# A minibinder interface with a Burkholderiales Nif11 domain-containing protein

The starting design is a 71-residue, three-helix minibinder that lies against a largely helical surface of its target, a Nif11 domain-containing protein from Burkholderiales. All structures and mutational effects described here are computed, not measured experimentally.

Target sequence: MSQAVTAFRKFANDNPEVQRELIQITEAAQGFDLTALTALAQRENFNISVQELEAFMAEMADNDELSDFELEMVAAGTPIVCGNTGL

Starting design: SSPLFMDFLDTVLLAHYVTTKPGASRRQLEKALRALRRMRRRLIRAGASKSAIRVIERFMREIEALLRAMN

Backbone model:
């Protein structure tokens, strides 16, 4: 995972103007405009390429390690304590 | 707890990927739909803007239609 993608996501989480712009980009297009997203990130000094975003999205879509099983456990109202020993 | 907007962005990126990728699997579409449904509930409880909720609901409708077409 790219450090630049991670840093931009954290920056956007704390920046309401960026949040509004991201929502506007997504609402205006059918789908998501990756070029507009990368241009916004570059304006804020995050060097993110479309290829880095595509890799990030593919990893989320293909990642079976936090599987439907774990999501089913959460949906049933039982928190999963992942990574802890002793359970 | 996870930051709301960061999770929103991740959810939208995932939804975009599975709706634009040729040959997205049923598993990937269902994963995205579950994420979208959770995000919608979180946004409503947080009092998020109507624009944010509309984005989520649009993706939900698109993925639901894709899943129906696979049956």
């Amino acid at each position: 995972m790219s450090q630049a993608v991670t840093a931009f996501r954290k920056f956007a989480n704390d920046n309401p103007e960026v949040q509004r712009e991201l929502i506007q980009i997504t609402e205006a297009a059918q789908g998501f405009d990756l070029t507009a997203l990368t241009a916004l990130a570059q304006r804020e000094n995050f060097n993110i390429s479309v290829q880095e975003l595509e890799a990030f999205m593919a990893e989320m879509a293909d990642n079976d390690e936090l599987s439907d099983f774990e999501l089913e456990m959460v949906a049933a109202g039982t928190p999963i304590v992942c990574g802890n020993t002793g359970l | 707890s996870s930051p709301l907007f960061m999770d929103f962005l991740d959810t939208v990126l995932l939804a975009h990927y599975v709706t634009t990728k040729p040959g997205a699997s049923r598993r990937q579409l269902e994963k995205a739909l579950r994420a979208l449904r959770r995000m919608r509930r979180r946004l409503i409880r947080a009092g998020a803007s109507k624009s944010a909720i509309r984005v989520i609901e649009r993706f939900m409708r698109e993925i639901e239609a894709l899943l129906r077409a696979m049956n």

Binder helix 1 supplies most of the nonpolar contact, running from Phe5, beside target Leu22 and Ile23, to Tyr17, beside target Met57 and Ala61. Helix 2 makes polar contacts around target Asp62 and Asp64, and helix 3 around target Glu27. Each step mutates the working design, the best sequence up to that point. Residues belong to the binder unless assigned to the target.

## Helix 1 and its flanking contacts

In step 1, the p.Leu13Val/p.Ser51Leu variant shows greatly reduced predicted binding. Val13 retains the neighbours of Leu13, target Phe32, Phe56 and Met57, and adds target Met60. Leu51 trades the serine's hydrogen bond to target Glu27 for packing against target Ile23 and Glu27. Either that lost bond or valine's lower helix propensity could be responsible.

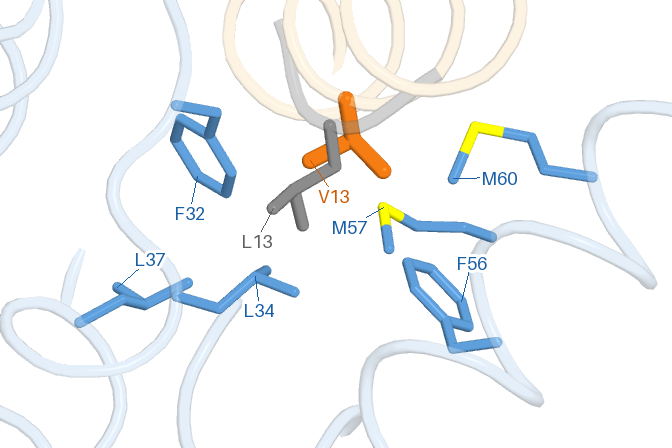
The p.Leu13Val site, with the old side chain in gray, the new one in orange, and target residues including Phe32, Phe56 and Met57 in blue. The close-ups each come from a single predicted structure, whose polar contacts are dashed; some don't hold up in repeat predictions, and the text doesn't count them.

In step 2, p.Val12Ala in helix 1 is predicted to favor binding. Both side chains rest against target Phe32, so the contacts offer no clear explanation. Alanine may fit the space more easily, and it suits a helix better than β-branched valine. The mutation enters the working design.

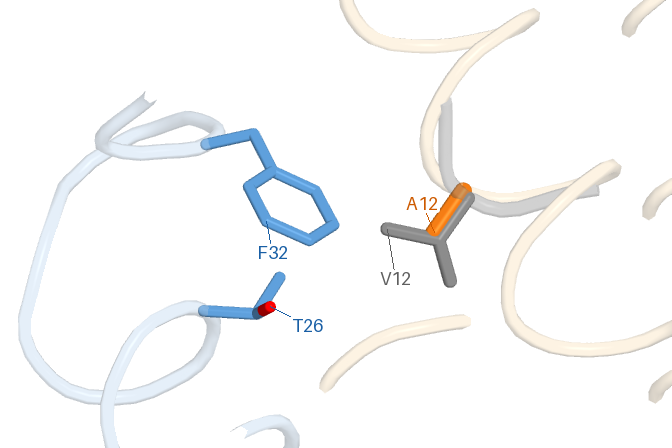
The p.Val12Ala site with target Thr26 and Phe32.

In the p.Phe8Glu/p.Ser51Ala variant of step 3, modelled recognition of the target is much poorer. The ring that covered target Ile23 gives way to a carboxylate near the like-charged target Glu27, while Ala51 cannot form the serine's hydrogen bond to that glutamate. The binder shifts and Phe5 separates from target Asn13. Repulsion, lost packing and the missing bond may all contribute.

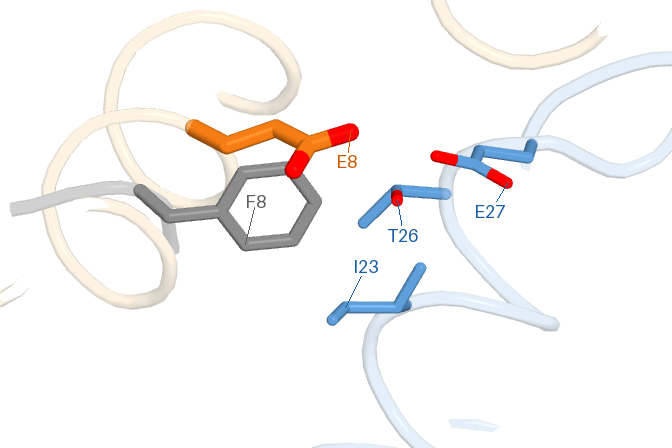
The p.Phe8Glu site with target Ile23, Thr26 and Glu27.

In step 4, the p.Ser2Thr/p.Leu14Ile variant shows reduced computed binding. Thr2 loses a marginal contact with target Asn13. Leu14 spans target Met60 and Ala61, whereas Ile14 reaches only the methionine. Backbone hydrogen bonds from Phe5 and Met6 to target Asn13 also disappear. Isoleucine's branching may seat helix 1 less well, although its effect is not isolated.

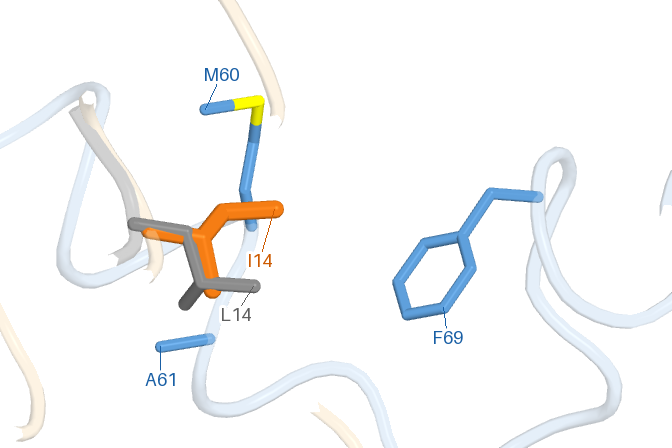
The p.Leu14Ile site with target Met60, Ala61 and Phe69.

In step 5, p.Ala12Asp is predicted to disfavor binding strongly. Aspartate still meets target Phe32, but Phe5 loses its hold on target Asn13, and Met6 leaves target Lys10. Stripping water from a carboxylate beside an aromatic ring is probably costly. Together with the valine result, this suggests that position 12 suits a small, uncharged residue, and Ala12 stays.

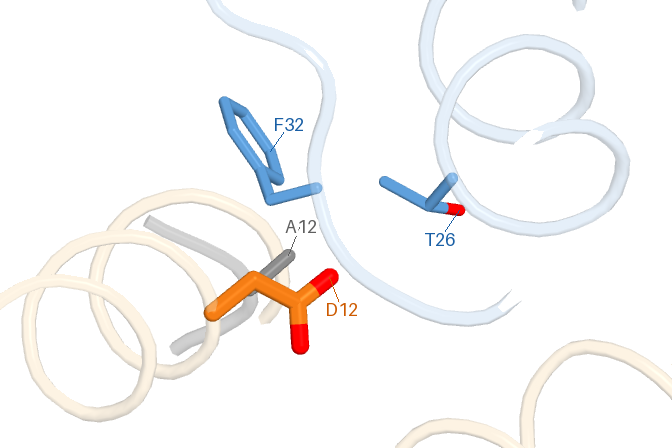
The p.Ala12Asp site with target Thr26 and Phe32.

With p.Pro3Ala/p.Leu9Gln in step 6, predicted recognition is much poorer. Position 3 only grazes target Asn13 with either residue. Leu9 leans on target Phe32, whereas Gln9 makes only glancing contacts with target Phe8, Arg9, Ala12 and Leu22. A polar amide is plausibly a poor substitute in this nonpolar contact, though removing proline may also loosen the N-terminal loop.

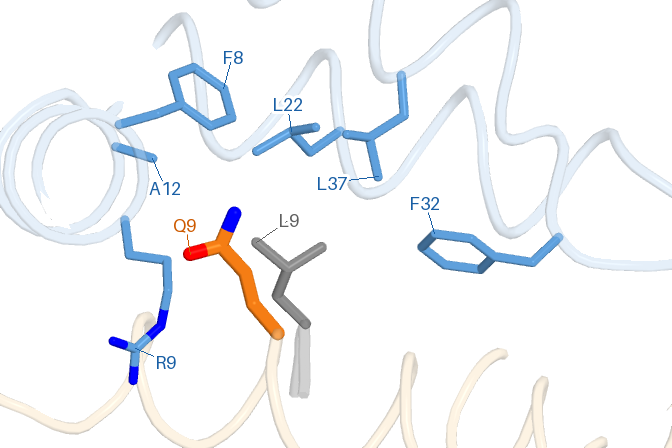
The p.Leu9Gln site with target residues including Phe8, Leu22 and Phe32.

In step 7, the p.Asp10Met variant shows sharply reduced predicted binding. Asp10 forms a salt bridge with target Arg9 and lies against target Phe56 and Met60. The variant cannot be placed reliably on the target, so its contacts are unknown. Methionine cannot supply the charge pair, which may help to position helix 1.

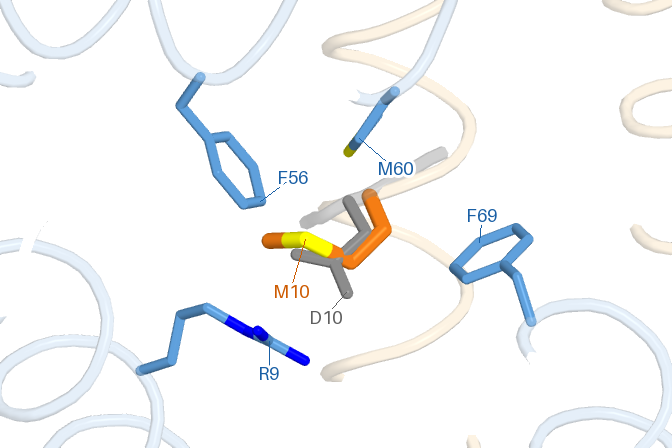
The p.Asp10Met site with target Arg9, Phe56 and Met60.

## The aromatic residues and N-terminal turn of helix 1

In step 8, p.Tyr17Ile disfavors modelled binding. Tyrosine lies across target Met57, Ala58 and Ala61, while isoleucine meets target Met60 and Ala61 in a shifted pose. Further along the helix, Phe5 parts from target Asn13. A broad ring probably covers the alanine-lined surface better than a compact, branched side chain.

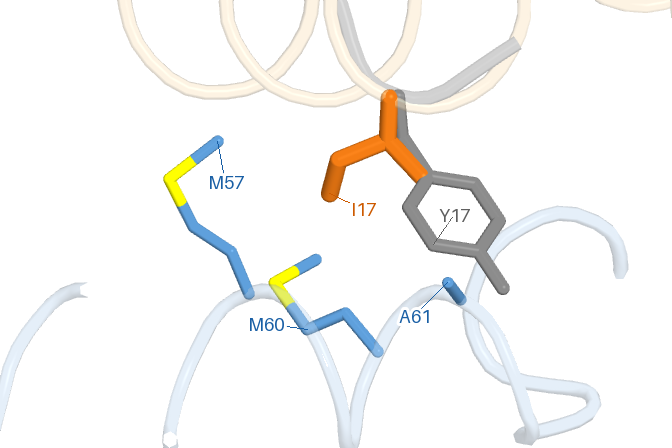
The p.Tyr17Ile site with target Met57, Met60 and Ala61, the old binder superimposed on the new pose.

In the p.Phe8Trp/p.His16Phe variant of step 9, computed recognition is better. Trp8 preserves the contact with target Ile23, which Ala52 now also meets. Phe16 gives up the histidine's hydrogen bond to the backbone of target Phe32, but remains against target Phe32, Leu34 and Met57 and adds target Gly31. Broader nonpolar coverage is a plausible cause, though neither mutation can be credited alone. Both join Ala12 in the working design.

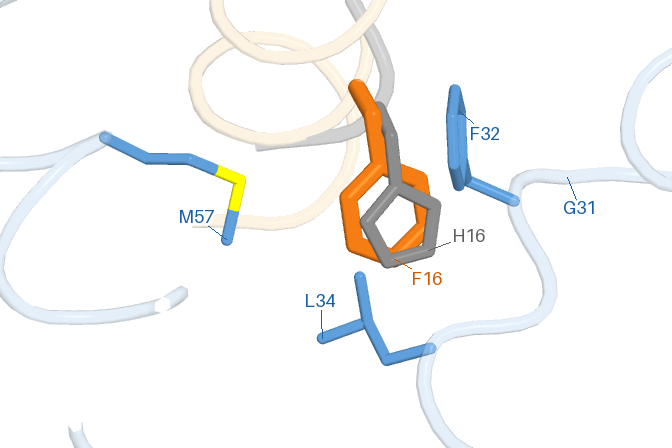
The p.His16Phe site with target Gly31, Phe32, Leu34 and Met57.

In step 10, the p.Met6Gln variant shows reduced predicted binding. Glutamine keeps the contacts with target Arg9 and Asn13, including the backbone hydrogen bond to the latter, but loses target Lys10. Methionine may be a better partner for the hydrocarbon stems of these charged target side chains.

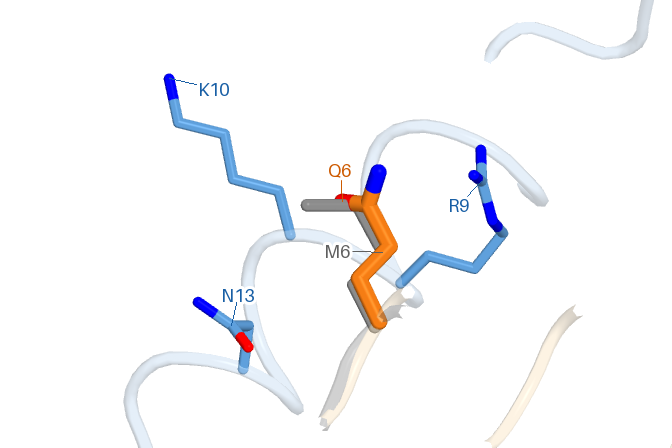
The p.Met6Gln site with target Arg9, Lys10 and Asn13.

In step 11, p.Phe5Asn/p.Lys31Asn is expected to disfavor binding strongly. Phe5 nestles among target Ala12, Asn13, Gln19, Leu22 and Ile23, whereas Asn5 merely brushes target Asn13 and Gln19. The shorter Asn31 loses the lysine's hydrogen bond to the backbone of target Met60, and the binder moves. The pair probably loosens two separate anchoring points, in unknown proportion.

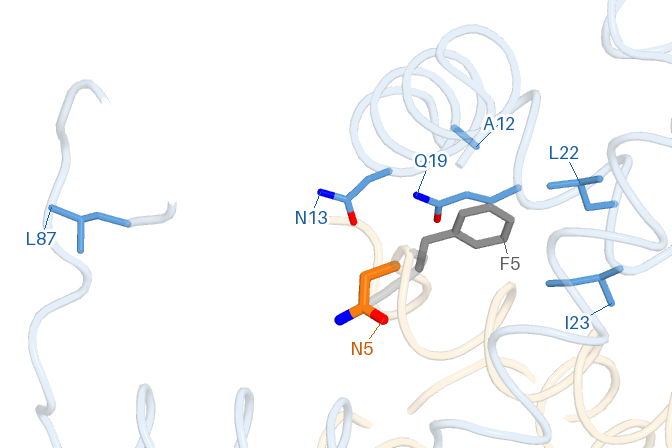
The p.Phe5Asn site with target residues including Asn13, Gln19, Leu22 and Ile23.

## The interface rim and adjoining helix 1 positions

With p.Arg34Phe in step 12, predicted recognition is essentially intact. This helix 2 position exchanges a salt bridge with target Asp68 for contact with the ring of target Phe69. The two interactions may be of similar value, and the working design keeps Arg34.

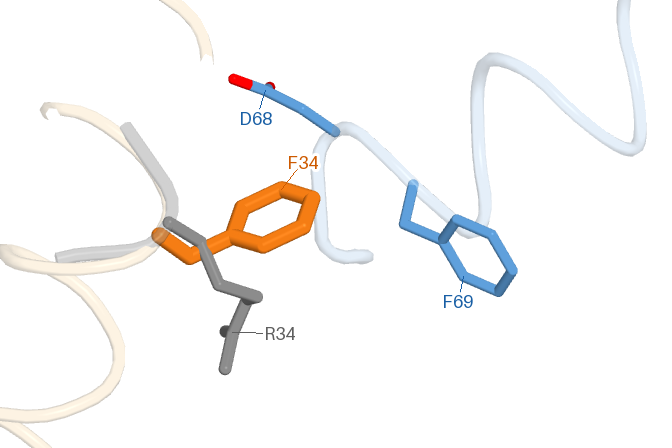
The p.Arg34Phe site with target Asp68 and Phe69.

In step 13, the p.Leu4Tyr variant shows reduced modelled binding. Leu4 only skims target Asn13, and tyrosine finds no lasting partner. Ser2 gains a hydrogen bond to target Gln19, but Phe5 loses both its packing and its backbone hydrogen bond with target Asn13. The cost therefore appears indirect, perhaps through repositioning of the start of helix 1.

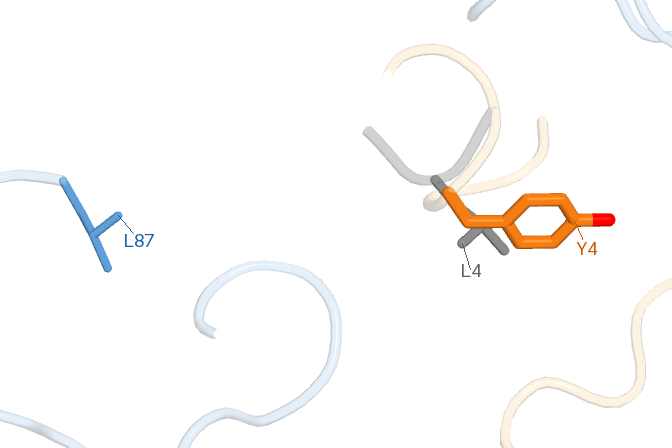
The p.Leu4Tyr site with target Leu87.

In step 14, p.Tyr17Val is predicted to disfavor binding strongly. Valine retains target Met57 and Ala61 but no longer reaches target Ala58, and Phe5 disengages from target Asn13 and Ile23. As with isoleucine, a smaller β-branched residue here seems to unsettle the opposite end of the helix.

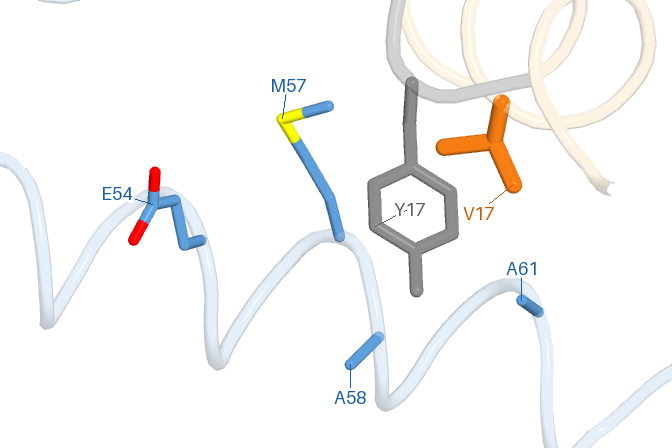
The p.Tyr17Val site with target Met57, Ala58 and Ala61.

In the p.Ala52Val/p.Phe59Val variant of step 15, computed recognition is far poorer. Position 52 switches from target Ile23 to target Glu27, and Val59 settles against target Phe32, which Phe59 only lightly contacts. Despite new polar contacts elsewhere, Phe5 and Met6 lose their backbone hydrogen bonds to target Asn13. Altered helix 3 packing may disturb helix 1, but the contribution of each mutation is unresolved.

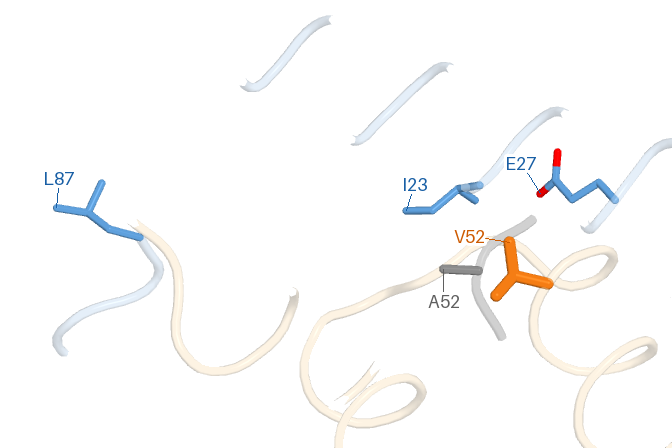
The p.Ala52Val site with target Ile23, Glu27 and Leu87.

In step 16, the p.Met6Gln/p.Phe16Pro variant shows greatly reduced predicted binding. Gln6 retains only target Arg9, and Pro16 only target Phe32, leaving target Gly31, Leu34 and Met57. Because p.Met6Gln alone costs less in step 10, proline probably adds to the loss. It removes the aromatic surface and lacks the backbone NH needed for regular helical hydrogen bonding.

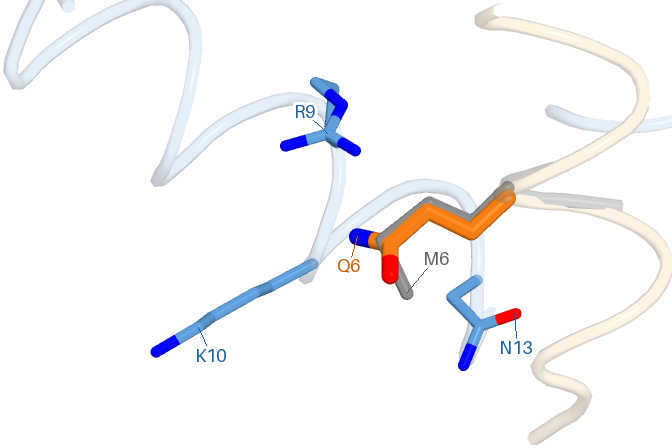
The p.Met6Gln site in the double variant, with target Arg9, Lys10 and Asn13.

In step 17, p.Asp7Glu in helix 1 is predicted to favor binding. Neither residue makes a persistent contact with the target, so the interface does not explain the gain. Glutamate keeps the charge and has a higher helix propensity, which might steady this segment. The mutation is retained.

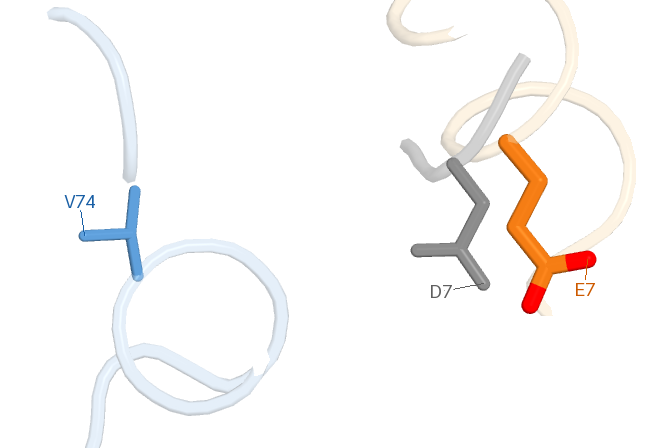
The p.Asp7Glu site with target Val74.

## The complete interface

The best design overall carries p.Asp7Glu/p.Phe8Trp/p.Val12Ala/p.His16Phe. Its interface is modelled with confidence, and its predicted binding is far better than that of the starting design.

Final design: SSPLFMEWLDTALLAFYVTTKPGASRRQLEKALRALRRMRRRLIRAGASKSAIRVIERFMREIEALLRAMN

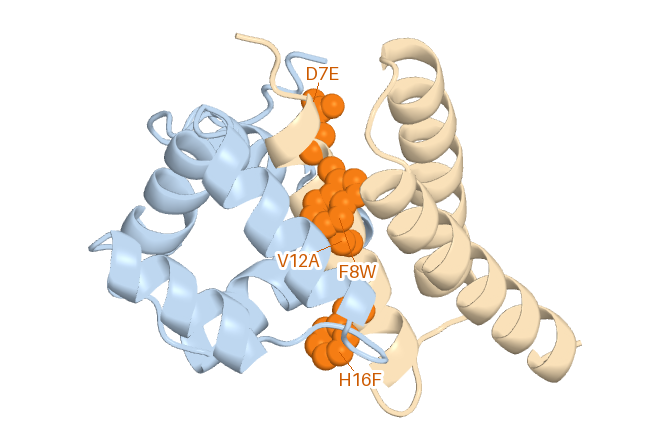
The whole final complex, with the target in pale blue, the binder in pale orange and side chains that differ from the start as orange spheres.

The predictions favor a regular helix 1 with a broad nonpolar face. Aromatic residues suit position 5 beside target Leu22 and Ile23, position 8 over target Ile23, position 16 against target Phe32 and Leu34, and position 17 across target Met57, Ala58 and Ala61. Met6 and a small Ala12 complete this face, along with leucines 9, 13 and 14. The evidence for positions 5, 8 and 16 and for the leucines comes only from paired mutations.

Around this face, the favored models keep Asp10 paired with target Arg9, the backbone of Phe5 and Met6 bonded to target Asn13, and Ser51 and Arg54 engaged with target Glu27. Glutamate is preferred to aspartate at position 7, while position 34 accepts arginine or phenylalanine. The predictions argue against new acidic or amide side chains on the nonpolar face, proline within helix 1, β-branched replacements for Tyr17, and peripheral changes that draw Phe5 away from target Asn13.